Interviewer: The target is a transcription regulator PadR N-terminal domain-containing protein, with this sequence: MDTEPHLKKFQKELAAGTVSLVLLAVLARSDEPLYGYQIAKRLEQTGDPLLGGRQSALYPVLRNLSAAGLAESHVEPSVAGPPRRYYRITALGRAVLDAWLATWNTTRDTVDSVLKGLPK

The starting design is a 68-residue minibinder: HPPDPAGLAKLDKIEAEGNAKFKQLYNELERLKATGVNAEEIAKLIDKVLESYNEFIAVIDKGKAALQ

The two are predicted to dock like this:
Amino acid sequence: MDTEPHLKKFQKELAAGTVSLVLLAVLARSDEPLYGYQIAKRLEQTGDPLLGGRQSALYPVLRNLSAAGLAESHVEPSVAGPPRRYYRITALGRAVLDAWLATWNTTRDTVDSVLKGLPK
Amino acid sequence: HPPDPAGLAKLDKIEAEGNAKFKQLYNELERLKATGVNAEEIAKLIDKVLESYNEFIAVIDKGKAALQ
């Protein structure tokens, strides 16, 4: 019985549904703007990597957050290489994050309530 | 792993060459974007270049850590 393809699919769906929440929260916890490498490192340090450790997978999400006005970015020149694009949360992003956290807590409680009856 | 100063020097050179090449590509794409033609598509290419550069730097950093 091969459960591995079903587990991978489930993990992908969970990541897709939660990555915006987690990225916005990473930006909100930082007092300084972050560039993509720093964001990826913080995701790695907070536990199980949502994006499989691939930095490239977070840029579409950051782009969508920026387009929605929840994050903003600027570029800073670098002497030795290309400039780095830094991201920070906006005021709208902080307000939306608060609402998303409330939704997440309700969702978590609902899922846990349903799962509680399953045998171990 | 014992320290490897020769390997670390080679990685520094590779990093410097990569920084220059990524910077050149970024500058060319920004120049093209500034023309206004295909600006949205060129902006996506710029994002991919910056993403690739971050991957390149991560590989260099991991390599240096293994050789120090």

How does it sit on the target?

Designer: It has two helices, and the prediction finds no definite place for them on the target. All the structures and outcomes we discuss come from a structural model, so they are plausible but unconfirmed by experiment.

Interviewer: Each candidate is compared with the parent, the best design so far. What does N19Q do in the binder's first helix?

Designer: The predicted effect is neutral, so the parent stays. Glutamine keeps the amide and reaches one carbon farther. It rests against target A80, where the asparagine had no reliable placement, but that brings no clear advantage.

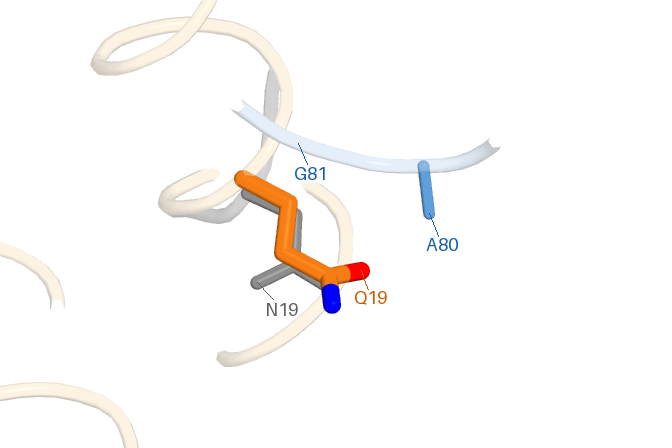
Binder mutation N19Q near target A80 and G81, with the old side chain gray, the new one orange and target residues blue. The close-ups each come from a single predicted structure, whose polar contacts are dashed; the description keeps to bonds found in a majority of the models.

Interviewer: What about E51L, in the second helix?

Designer: It comes out behind in the prediction. Leucine replaces a charge with a hydrophobic group, but neither version docks convincingly, so contacts cannot explain the difference.

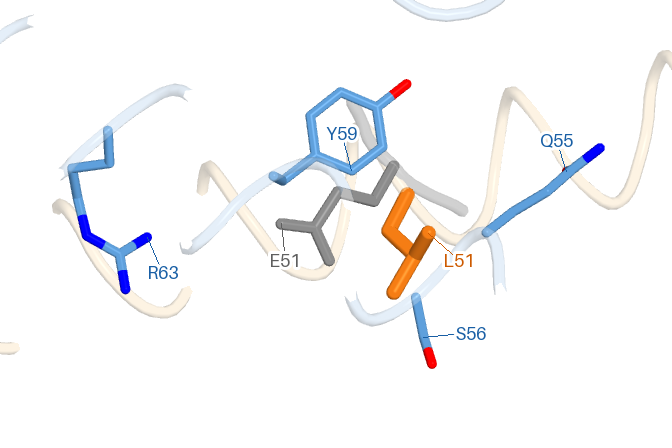
Binder mutation E51L with target Q55, S56, Y59 and R63.

Interviewer: And Y26M, in the first helix?

Designer: This candidate is inferior by the score. A flexible chain replaces the aromatic ring, and the binder's placement remains uncertain.

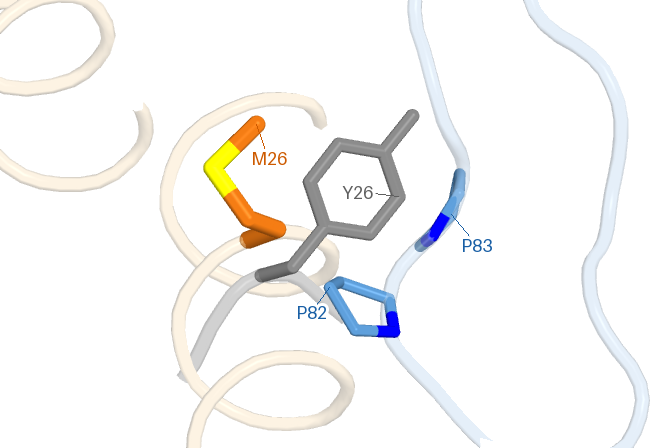
Binder mutation Y26M beside target P82 and P83.

Interviewer: How does A58L fare in the second helix?

Designer: It is predicted to strengthen binding and becomes the parent. The binder now takes a definite pose, with L58 against target Y37 and Q55. Leucine probably supplies a hydrophobic anchor that alanine is too short to provide.

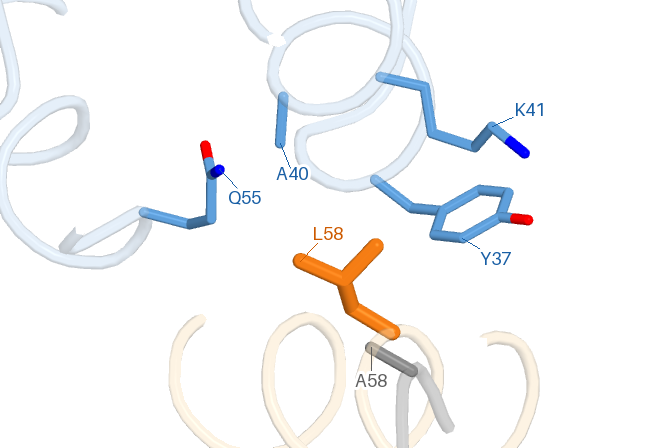
Binder mutation A58L with target Y37, A40, K41 and Q55.

Interviewer: On that parent, what does L50I do in the same helix?

Designer: The predicted effect is negative. L50 lies against target P82 and P83, whereas with isoleucine the pose becomes uncertain. The two are the same size, so branching next to the backbone may be the difficulty.

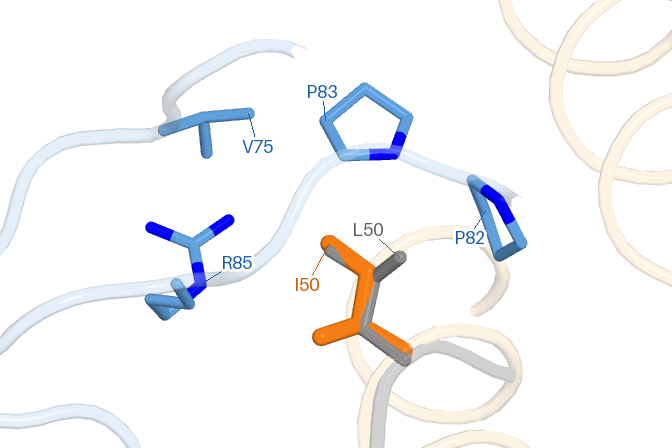
Binder mutation L50I near target V75, P82, P83 and R85.

Interviewer: And L50W?

Designer: That is expected to be a much weaker binder. Leucine's contact with the two prolines gives way to no settled arrangement, perhaps because tryptophan is too bulky here.

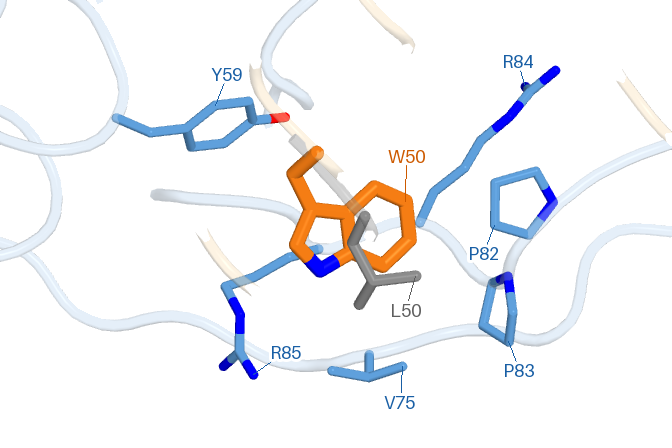
Binder mutation L50W with target Y59, V75 and P82 through R85.

Interviewer: Back in the first helix, what about Y26E?

Designer: It comes out far behind in the prediction. In the parent, Y26 leans on target P82 and P83, and with glutamate the docking is unreliable. Aromatic rings pair well with proline rings, a fit that a carboxylate probably cannot reproduce.

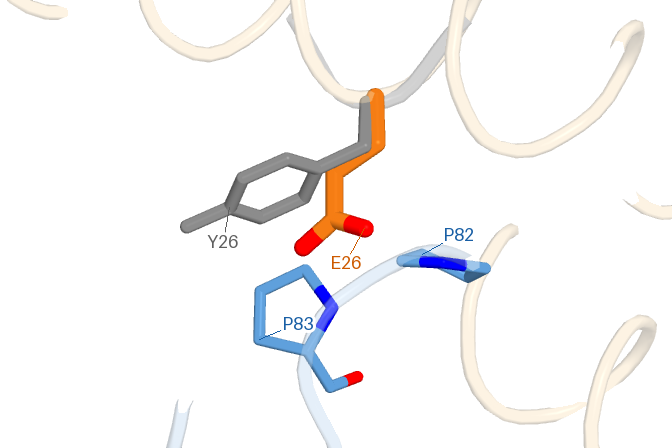
Binder mutation Y26E near target P82 and P83, with the variant overlaid on the parent's pose.

Interviewer: What happens with N19L?

Designer: Binding is predicted to weaken greatly. N19 touches target A80 and G81, while leucine leaves the binder without a clear pose. Since glutamine was tolerated in the starting design, this loop may prefer a polar neighbor.

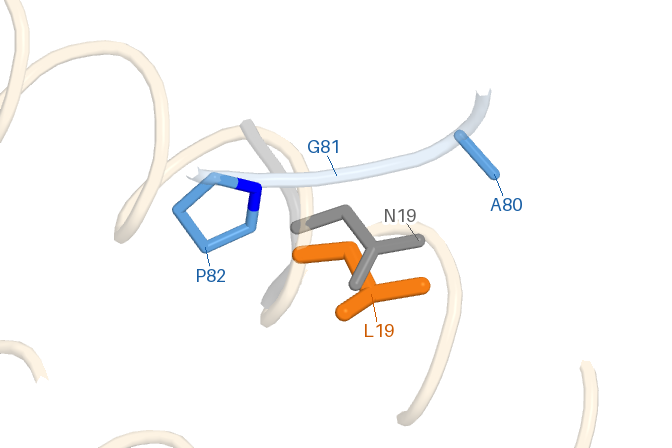
Binder mutation N19L beside target A80, G81 and P82.

Interviewer: And the same exchange in the second helix, N54L?

Designer: It is about level by the score and is not carried forward. N54 contacts target G36 and Y59, hydrogen bonding to the latter. Leucine touches both and adds Y37, but gives up that bond. Binder E55 also loses its bond to the backbone of target S56, and binder K62 its salt bridge with target E44. Extra packing may offset these polar losses.

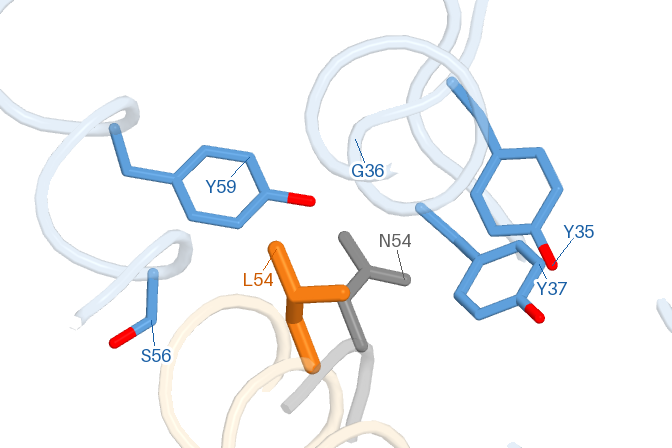
Binder mutation N54L with target Y35, G36, Y37, S56 and Y59.

Interviewer: How about Y26Q?

Designer: The predicted effect is strongly negative. Tyrosine's packing against the target prolines again gives way to an uncertain pose. Glutamine is neutral, which suggests that losing the ring matters even without adding a charge.

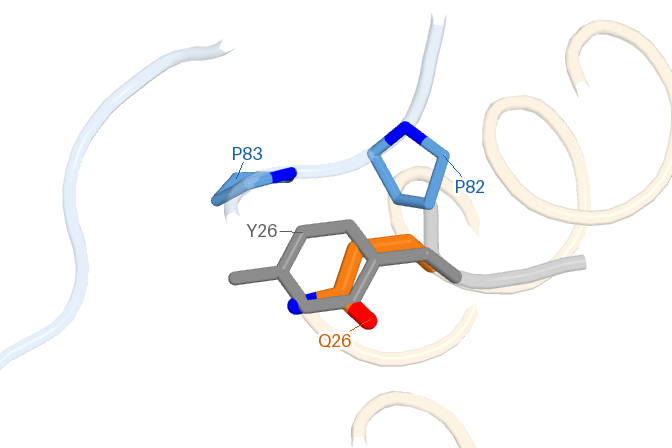
Binder mutation Y26Q next to target P82 and P83.

Interviewer: What does L50D do?

Designer: It comes out ahead in the prediction and joins A58L in the parent. In place of leucine's proline contacts, aspartate hydrogen bonds to the backbone of target R85. Binder Y53 also gains a hydrogen bond to target R84, and binder N54 one to the backbone of target Y37. A short acceptor seems to suit this strand and may help seat the helix.

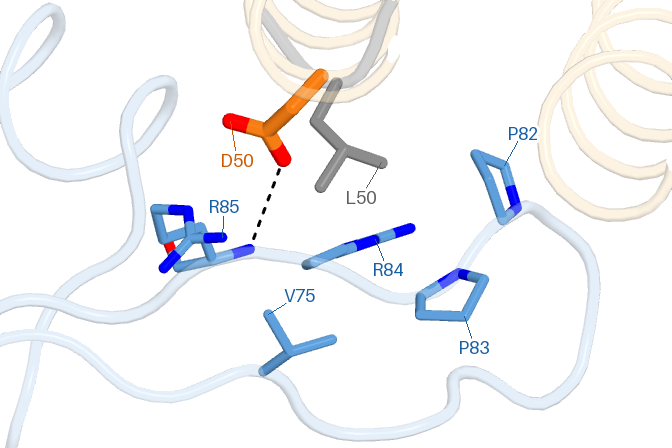
Binder mutation L50D with target V75 and P82 through R85.

Interviewer: What about E55F, farther along that helix?

Designer: This candidate is far inferior by the score. E55 only grazes target Q55 and S56, and phenylalanine finds no lasting partner. Binder D50 also loses its bond to target R85, so the ring may disturb the helix's seating.

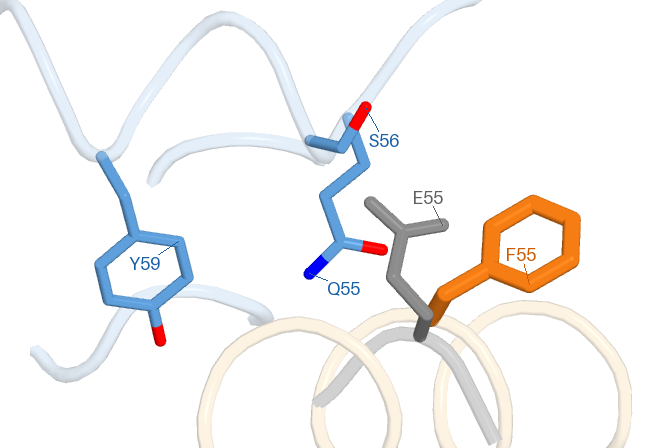
Binder mutation E55F near target Q55, S56 and Y59.

Interviewer: And Y26V?

Designer: A much weaker binder is expected, and no dependable pose emerges. Valine is hydrophobic but probably too short to cover target P82 and P83 as tyrosine does.

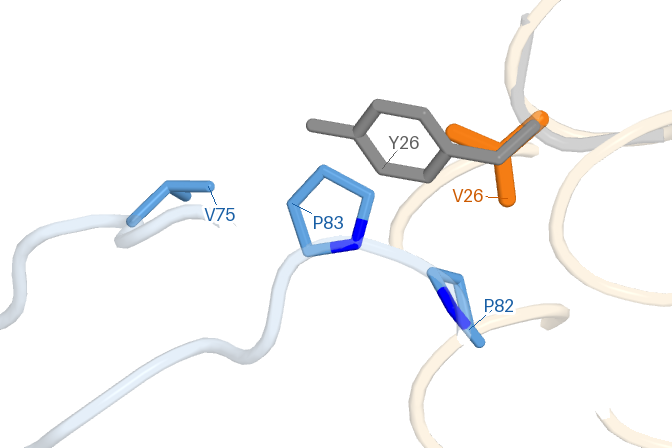
Binder mutation Y26V near target P82 and P83, with the variant superimposed on the parent's pose.

Interviewer: What does D61T do, late in the second helix?

Designer: It is predicted to weaken binding. D61 both touches target Y37 and hydrogen bonds to it, while threonine keeps only the packing. Binder D47 and D50 also lose their salt bridge and hydrogen bond to target R85, so the cost may be partly indirect.

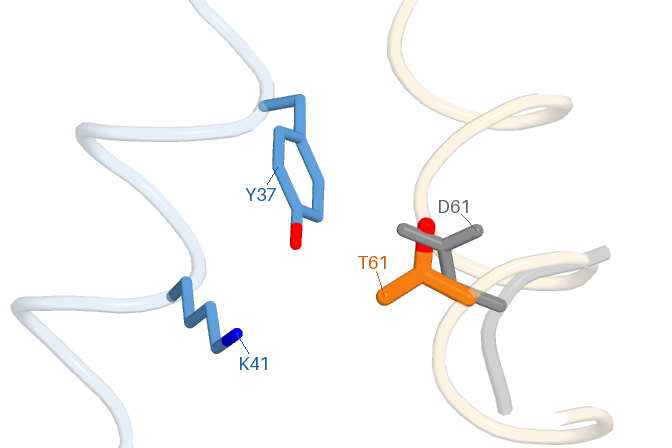
Binder mutation D61T beside target Y37 and K41.

Interviewer: And I57L, a turn earlier?

Designer: It is superior by the score and becomes the parent. Both side chains meet target Y37, but binder L58 now also reaches target A40 and K41. Moving the branch away from the backbone may let this stretch settle more snugly.

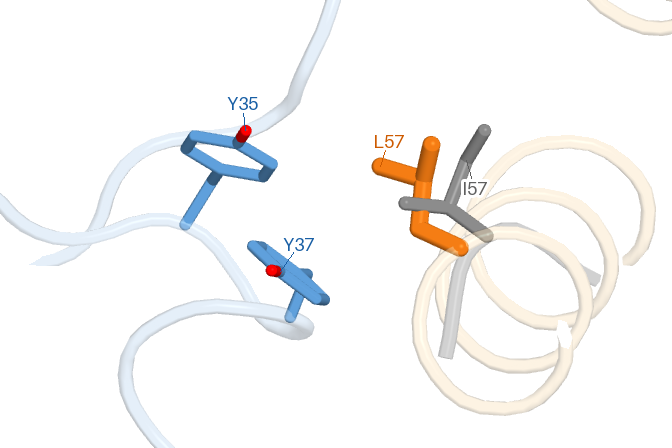
Binder mutation I57L with target Y35 and Y37.

Interviewer: How does E51D fare?

Designer: The predicted effect is negative. Either acid contacts target Y59 and forms a salt bridge with R63, but the surroundings shift. Binder D47 switches from target R85 to R63, and binder K23 gains a bond to the backbone of target V79. Binder D50 and N54 lose their hydrogen bonds to target R85 and Y59, respectively. The shorter acid may pull the helix out of position.

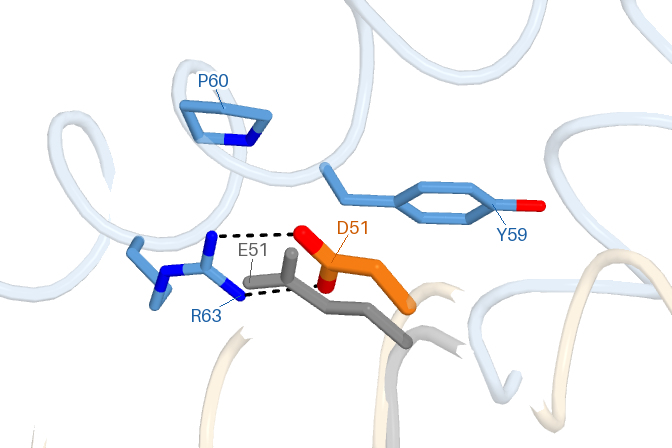
Binder mutation E51D near target Y59, P60 and R63.

Interviewer: What about D50M?

Designer: It comes out behind in the prediction. Methionine trades the backbone bond at target R85 for packing against Y59 and P82. Binder K23 gains bonds to the backbone of target S78 and V79, and binder D47 meets target Y59. However, binder D47, E51 and Y53 lose their links to target R85, R63 and R84, respectively, which seems to outweigh the gains.

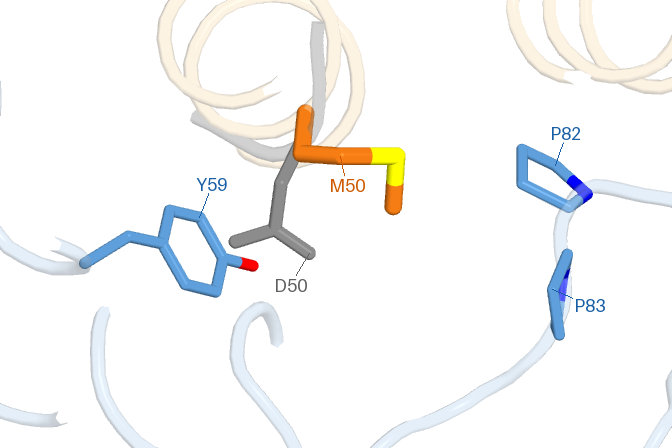
Binder mutation D50M near target Y59, P82 and P83, with the parent overlaid on the new pose.

Interviewer: And N54D?

Designer: That is predicted to weaken binding sharply. Aspartate keeps asparagine's packing with target G36, Y37 and Y59 and both hydrogen bonds, so local contacts do not explain it. Binder D47 and D50 lose their links to target R85, and burying a charge may also be costly.

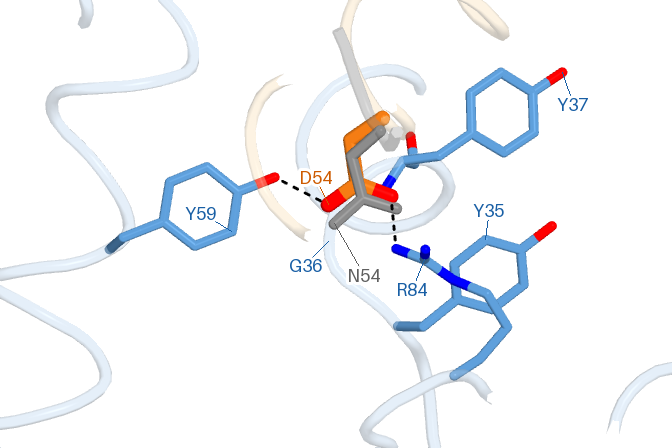
Binder mutation N54D with target Y35, G36, Y37, Y59 and R84.

Interviewer: Which design is best overall?

Designer: The one carrying A58L, L50D and I57L, which comes out far ahead of the start and has a confidently predicted interface. Its sequence is: HPPDPAGLAKLDKIEAEGNAKFKQLYNELERLKATGVNAEEIAKLIDKVDESYNEFLLVIDKGKAALQ

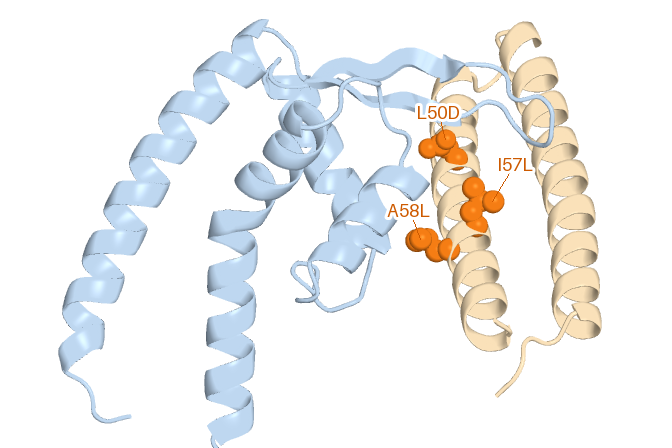
The whole final complex, with the target pale blue, the binder pale orange and side chains that differ from the start as orange spheres.

Interviewer: So what does this target want from a binder?

Designer: The predictions favor leucines at binder positions 57 and 58 against target Y37, with L58 extending to A40, K41 and Q55. Nearby, binder position 54 does best uncharged, as asparagine or leucine. The first helix covers the target loop from A80 to P83 with N19, F22, K23 and Y26, favoring an amide at 19 and tyrosine at 26.

Around that packing, the modelled interface is polar. Binder D50 bonds to the backbone of target R85, and binder Y53 to target R84. Binder D47, E51, D61 and K62 pair with target R85, R63, K41 and E44, respectively, and D61 also bonds to target Y37. Reach appears to matter, with aspartate favored at 50 and glutamate at 51.

The predictions argue against removing the ring at 26, placing hydrophobic side chains at 19, 50 or 55, putting an acid at 54, or replacing the acid at 61 with threonine. They also favor preserving the backbone bond to target R85, whose loss repeatedly accompanies weaker predicted binding even when the mutation lies elsewhere.